User: Which surface of the target, a URI domain endonuclease from Aeromonadaceae, does this nanobody cover?

Target: MNSTALEAPWYLYLLRCRDGSFYGGISLDPLRRCHEHNQVPRLASRYVWSRRPATLVWQQPVTDRSTALRLEYRLKRLSRKQKEQLLHAPSEWQQLLLDRNA

Starting nanobody: QVQLVETGGGLVQPGGSLRLSCTASGFTFSIYLMNWVRQAPGKGLEWLSGIQGGLNVTSYADSVKGRFTISRDNAKNTLYLQMNSLQPDDTAVYFCARPVDSDSSSGGRVSFYWGQGTQVTVSS

The two are predicted to dock like this:
Amino acid sequence: MNSTALEAPWYLYLLRCRDGSFYGGISLDPLRRCHEHNQVPRLASRYVWSRRPATLVWQQPVTDRSTALRLEYRLKRLSRKQKEQLLHAPSEWQQLLLDRNA
Amino acid sequence: QVQLVETGGGLVQPGGSLRLSCTASGFTFSIYLMNWVRQAPGKGLEWLSGIQGGLNVTSYADSVKGRFTISRDNAKNTLYLQMNSLQPDDTAVYFCARPVDSDSSSGGRVSFYWGQGTQVTVSS
Repeated sequence: MNSTALEAPWYLYLLRCRDGSFYGGISLDPLRRCHEHNQVPRLASRYVWSRRPATLVWQQPVTDRSTALRLEYRLKRLSRKQKEQLLHAPSEWQQLLLDRNA
Repeated sequence: QVQLVETGGGLVQPGGSLRLSCTASGFTFSIYLMNWVRQAPGKGLEWLSGIQGGLNVTSYADSVKGRFTISRDNAKNTLYLQMNSLQPDDTAVYFCARPVDSDSSSGGRVSFYWGQGTQVTVSS
């Protein structure tokens, strides 16, 4: 297993679980993470595993991991309605996630 | 075991084009984000482009945007890089790369599987 630092983009993502609930996260590869959540118990979130299968319903590339972590915090705090809004108008993600600068 | 084999490199004049291929085996190709990276003589690795599996979302480094096009054929387990308007600075060994299965807690460092690479030389 090799370890090399590359400046590839990070993604915010949302999964929709079997019960209709959402799970938010960050990854370099949201589709692979979704597969892991559904198929690999050791690598899955307990939340998603107990509600599997989940599907990837939204993702957004961002510049780097630091930015992804800050936005993940806000993503996880969106209400269900706001998460549904992301699915219907995915290009408007900045209105939901970026308006709270210090 | 994960295997990635790059082909299609060669010698080309400035302004020319090449198409690189990468054949993958040992994993479910269609669900993984695949990348092209390169290493010029005496330089570090440079990430060039990535393409997600089933959604075909693509991304490019500024240095190649508009000149290079990433694509994939999931039925053939093959990743492609179409390189146009090649210049001497594009001379490098080109690698196909797949992220290692790590989660969001990897601390900003990413490990990749990659092949042996294919040499591209742009020279008059």

Model: It covers the target's N-terminal loop around L6 to P9, strand residues Y11 and Q59, and the loop and helix from L28 to H35. Numbering is sequential along each chain. All structures and binding effects here are computed, not measured.

User: Is L33H+S102Q a stronger or weaker binder than the start?

Model: Weaker, by prediction, so the start remains the working design. In CDR1, L33 rests against target Y11 and D29, with a backbone hydrogen bond to D29, while S102 in CDR3 grazes target R32. The candidate has no reliable pose. Polar histidine may suit leucine's niche poorly.

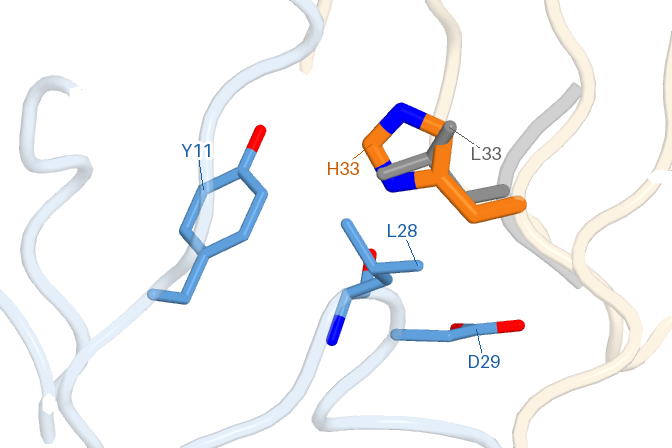
L33H beside target Y11, L28 and D29, with the old side chain gray, the new one orange and target residues blue. In every panel, a dashed line is a polar contact in that particular model; a bond that most other predictions lack is treated as absent in the text.

User: Is I31S+L33Q a better binder than the working design?

Model: No, it is predicted to be far poorer. I31 normally lies against target H35, so both swaps replace hydrophobic CDR1 contacts with polar side chains. Lost packing is a plausible cause, though the candidate cannot be placed confidently.

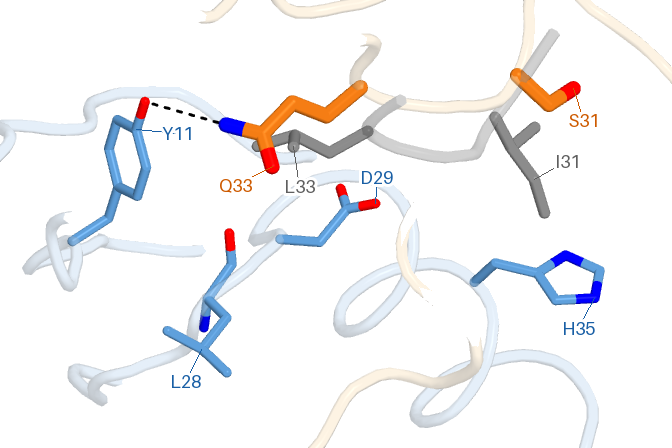
I31S+L33Q with target Y11, L28, D29 and H35.

User: True or false: D101S+S105G and the working design bind about equally.

Model: True, as modelled. Serine settles against target R32, which D101 only brushes, and binder L33 picks up target L28. Glycine gives up S105's faint touch on target R65. These small changes bring no net benefit, so neither swap is kept.

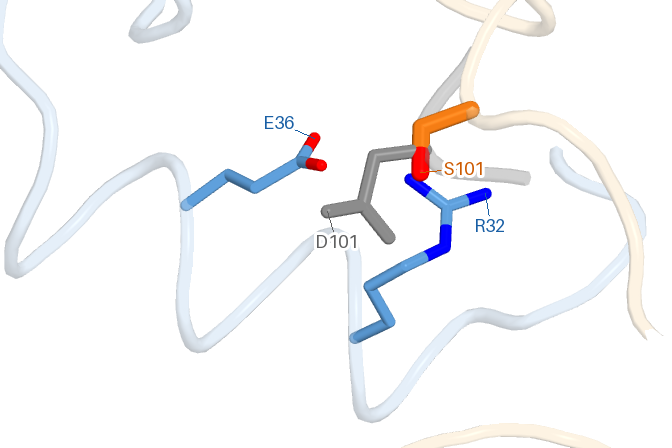
D101S with target R32 and E36.

User: Does Q52E+S111L strengthen or weaken the complex?

Model: It is expected to weaken it. Q52 in CDR2 hydrogen-bonds to target Q59, while S111 hardly reaches target T4. No dependable pose emerges. Glutamate keeps glutamine's shape but adds a charge and loses the hydrogen bond donor, which may spoil the pairing.

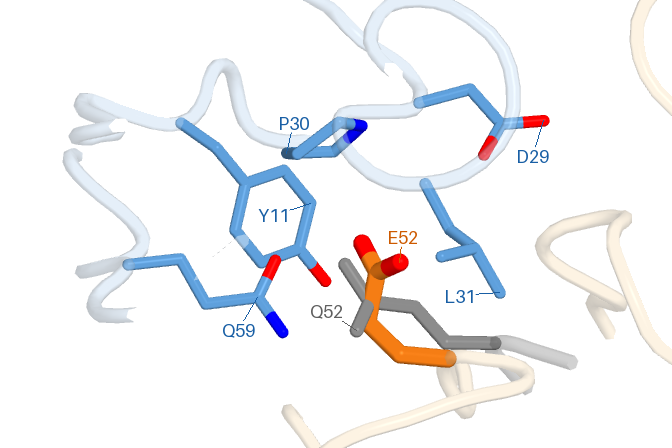
Q52E with target Y11, D29, L31 and Q59.

User: Would dropping I31S+T58R mean missing a better binder?

Model: No, drop it; predicted binding declines. Binder T58 has no stable target contact, so losing isoleucine's packing against target H35 seems the likelier cause. With the pose uncertain, the new arginine could also be responsible.

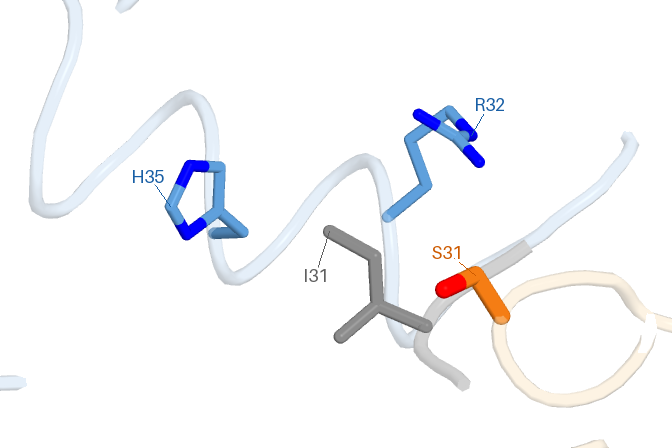
I31S with target R32 and H35.

User: Is L33F+G108N a gain, a loss or neutral for binding?

Model: Neutral in the predictions, so the working design stands. F33 preserves leucine's contacts with target Y11 and D29, backbone bond included, and binder Q52 adds packing against target L31. Position 108 skims target R65 either way. Position 33 seems to accept another large hydrophobic residue more readily than a polar one.

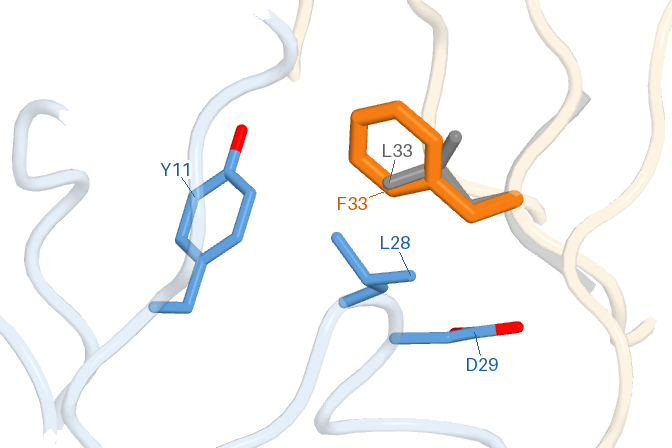
L33F with target Y11, L28 and D29.

User: Is S102Q+S106Y stronger or weaker than the working design?

Model: Neither; it is computed to be on par. Position 102 trades a light touch on target R32 for packing against target R33, and binder D101 gains a backbone hydrogen bond to R32. Y106, like serine, only grazes target R65. This tolerance of S102Q suggests that L33H drives the earlier decline.

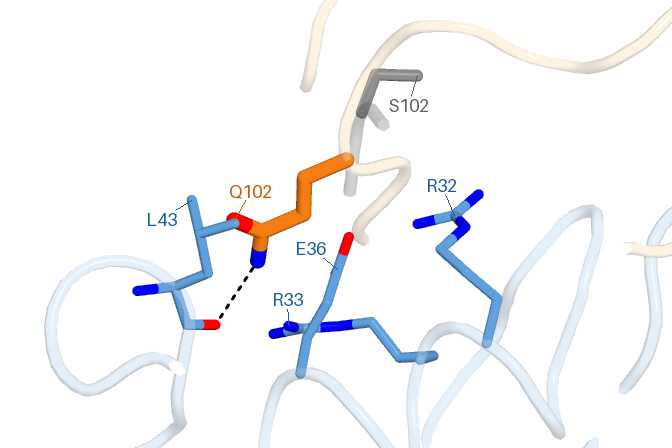
S102Q with target R32, R33, E36 and L43.

User: Does Q52Y+S106E make a better binder?

Model: No, a much poorer one by prediction, with no trustworthy pose. Tyrosine may be too bulky to reproduce Q52's bond to target Q59. S106 is only at the fringe of target R65, but its swap could contribute too.

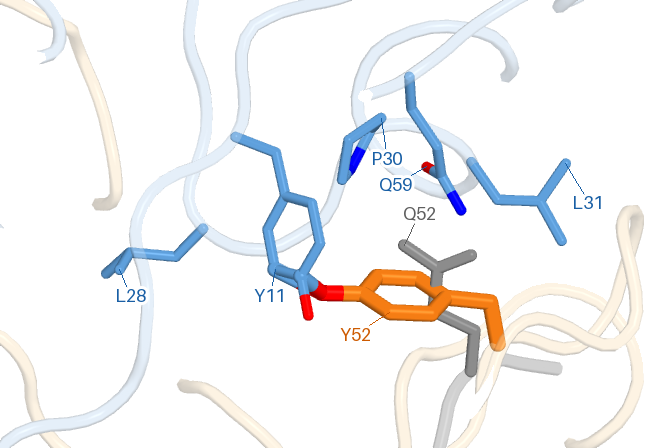
Q52Y with target Y11, P30, L31 and Q59.

User: Claim: R109Q+F112Y binds about as well as the working design. True or false?

Model: False; it is predicted to bind better and becomes the working design. Y112 keeps phenylalanine's packing against target L6, while Q109 loses arginine's slight contact with target S3. In the framework, W47 gains target E7 and W114 gains target M1. A closer fit along the N-terminal loop may explain the result, though neither swap can be credited alone.

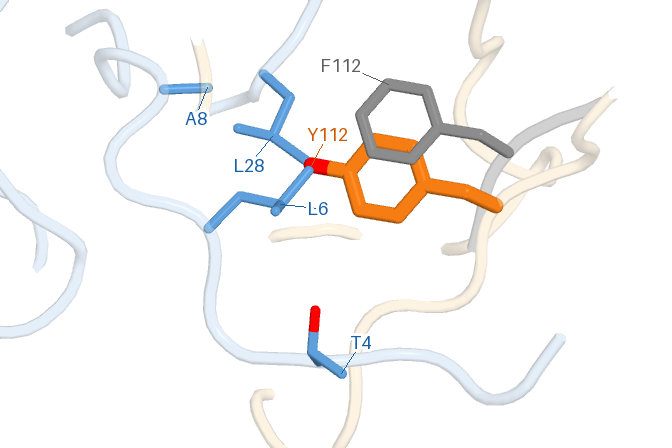
F112Y with target T4, L6, A8 and L28.

User: Does Q52L+G107W strengthen or weaken this complex?

Model: It weakens the modelled complex greatly, leaving the pose unresolved. Leucine's side chain cannot hydrogen-bond to target Q59, and tryptophan adds bulk where glycine just reaches target R65. Either could be costly.

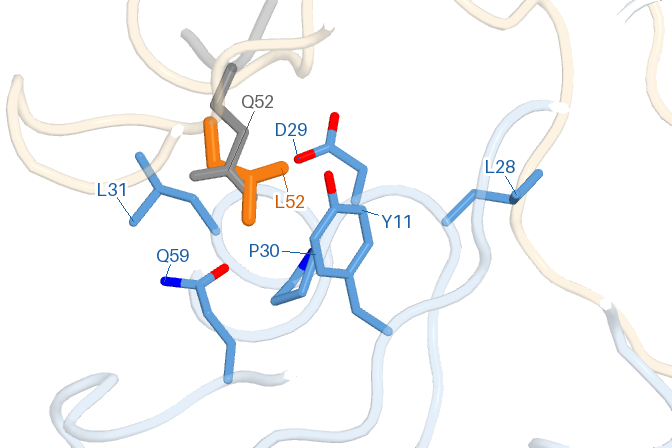
Q52L with target Y11, D29, L31 and Q59.

User: I'm tempted to drop Q52N+Y112K. Would I miss a better binder?

Model: No, predicted binding falls sharply, and the new contacts are uncertain. Asparagine keeps the amide but may be too short to reach target Q59. Lysine puts a charge where an aromatic ring covers hydrophobic target L6, probably another poor match.

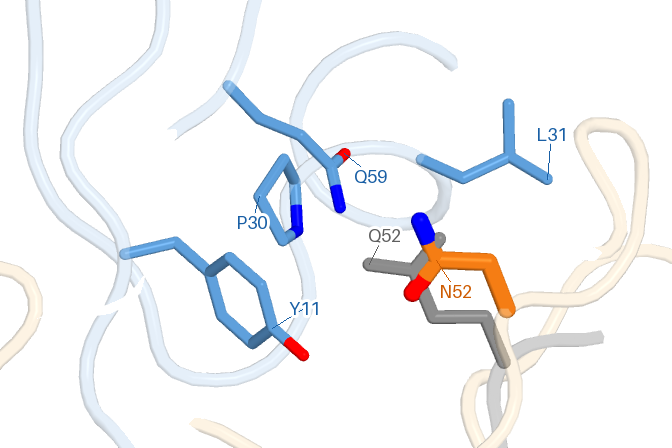
Q52N with target Y11, P30, L31 and Q59.

User: Label Y32K+Q52F as gain, loss or neutral.

Model: A large predicted loss, without a credible pose. Binder Y32 lies against target R32, where lysine could meet charge repulsion. Phenylalanine has no polar group to continue Q52's bond to target Q59. The two effects cannot be separated.

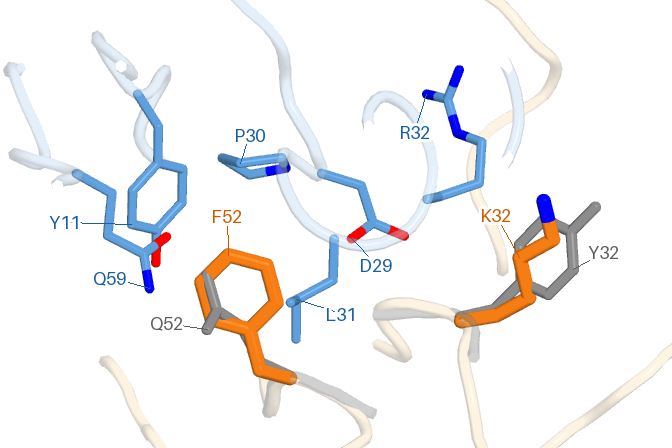
Y32K+Q52F laid onto the earlier design's pose, with target Y11, L31, R32 and Q59.

User: Is P99M+S104R a stronger or weaker binder?

Model: Far stronger, by prediction, and it becomes the working design. P99 has no steady contact, whereas methionine lightly touches target L6, A8 and L28. R104 loses serine's faint contacts with target I26 and R65. The pose shifts, bringing binder L33 against target L28, V100 against target R32 and D101 against target W10. The benefit therefore looks indirect: removing proline's backbone constraint might let CDR3 resettle, though arginine may also play a part.

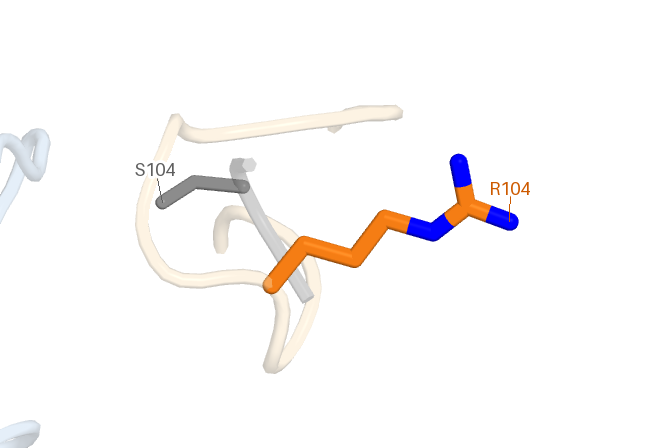
S104R, with the old binder laid onto the new pose and no target residue near enough to draw.

User: Is M99P+V100E better than this working design?

Model: No, it is modelled as poorer. The restored proline meets target L28, but E100 barely reaches target R32, against which valine packs. Binder L33 loses target L28. D101 loses its packing on target W10 and its bond to target S27, and sits near the like charge of target E36. New hydrogen bonds from binder D103 to target S27 and the L28 backbone apparently fail to compensate.

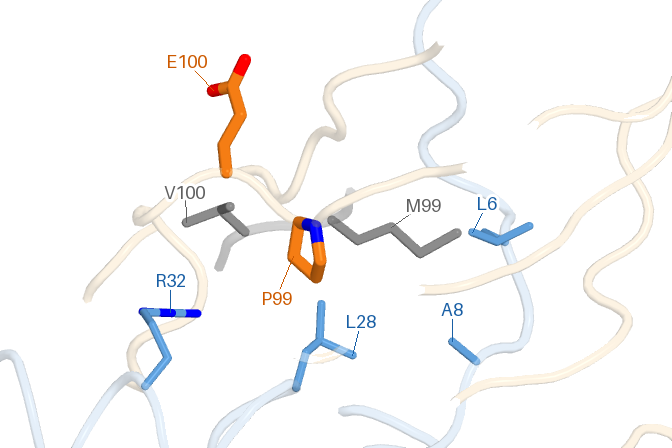
M99P+V100E with target L6, A8, L28 and R32.

User: True or false: S105D+G107S leaves binding about equal.

Model: True, as computed, and the working design stays. D105 loses serine's glancing contacts with target Y23, G25, I26 and E72. S107 only brushes target R65, where glycine makes a backbone hydrogen bond. These contacts appear dispensable.

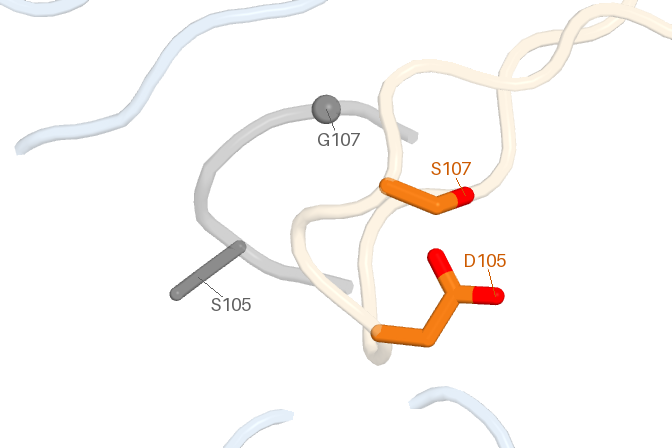
S105D+G107S, with the old binder laid onto the new pose and no target residue close enough to show.

User: Does V57L+G108Y strengthen or weaken the complex?

Model: Neither, in the predictions. Where glycine skims target W10 and R65, tyrosine packs against target W10, I26 and L69 and forms a backbone hydrogen bond to R65. Binder D103 gains a salt bridge with target R33. However, binder R104 nears the like charge of target R42, and L33 loses target L28, possibly offsetting those gains. L57 keeps valine's light touch on target Q59 but not on Y11.

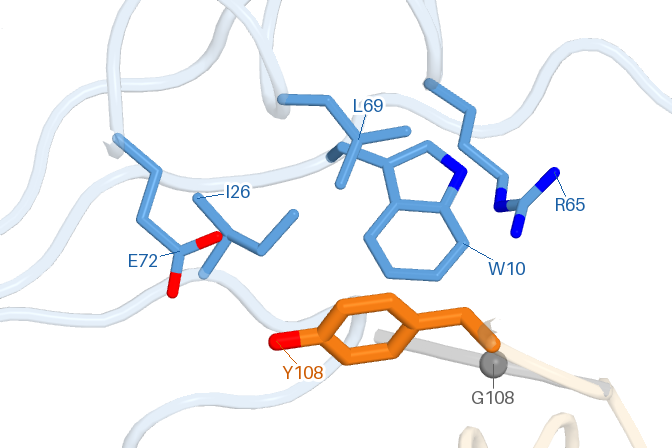
G108Y with target W10, I26, R65 and L69.

User: Would skipping Y32F+S105A cost me a better binder?

Model: No, expected binding is about the same. F32 lies against target R32 as tyrosine does, suggesting that the ring matters more than the hydroxyl. A105 sheds serine's marginal contacts, and framework L45 loses target M1, with little apparent cost.

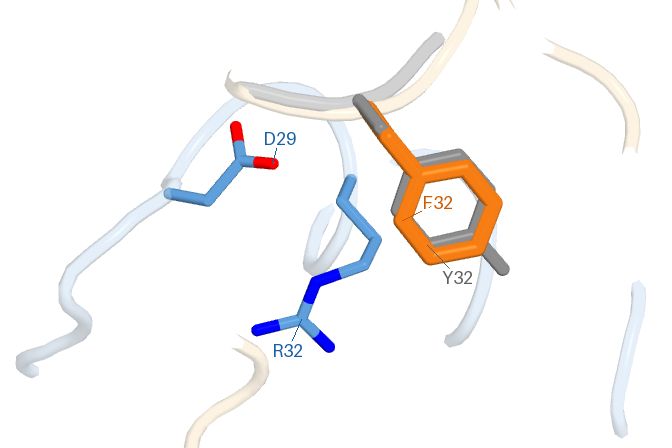
Y32F with target D29 and R32.

User: Is S106T+G107R a gain, a loss or neutral?

Model: Neutral, by prediction. T106 loses serine's hydrogen bond to target E72, R107 trades glycine's backbone bond to target R65 for a light touch, and binder L45 leaves target M1. This stretch of CDR3 again seems forgiving, perhaps because water can replace such bonds.

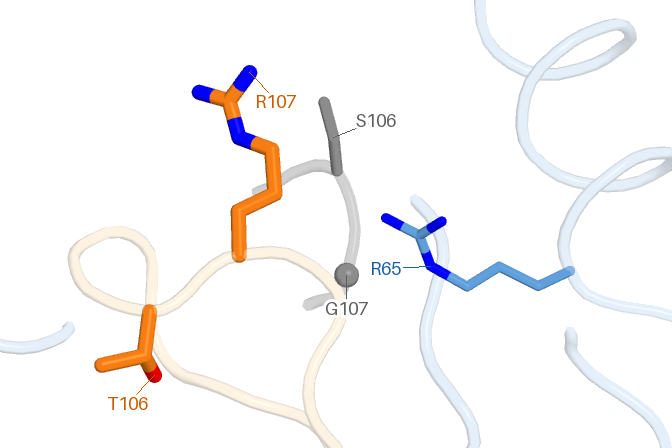
S106T+G107R near target R65, with the old binder laid onto the new pose.

User: Which design is best overall?

Model: The one carrying P99M+S104R+R109Q+F112Y. It is predicted to bind far better than the start, with a confidently modelled interface.

Final nanobody: QVQLVETGGGLVQPGGSLRLSCTASGFTFSIYLMNWVRQAPGKGLEWLSGIQGGLNVTSYADSVKGRFTISRDNAKNTLYLQMNSLQPDDTAVYFCARMVDSDRSSGGQVSYYWGQGTQVTVSS

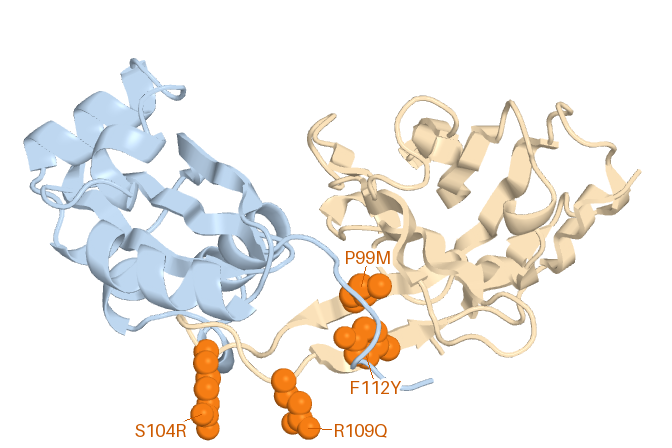
The whole final complex, with the target pale blue, the binder pale orange and side chains that differ from the start as orange spheres.

User: What does this target want from a binder?

Model: The predictions favor hydrophobic packing from CDR1: isoleucine at 31 against target H35, an aromatic ring at 32 against target R32, and leucine or phenylalanine at 33 beside target D29. They favor glutamine at 52 for bonding to target Q59; every replacement fares worse, though always alongside another swap. The target's N-terminal loop suits hydrophobic and aromatic cover from binder V37, W47, Y112 and W114.

In CDR3, they favor M99 together with R104, and Q109 together with Y112. In that design, V100 packs against target R32, while D101 lies against target W10, hydrogen-bonds to target S27 and the L28 backbone, and forms a salt bridge with R32.

They argue against polar side chains at binder 31 and 33 and, tentatively, lysine at 32 or 112 and glutamate at 100. Binder positions 105 to 108 tolerate several swaps, but extra contacts there bring no predicted gain.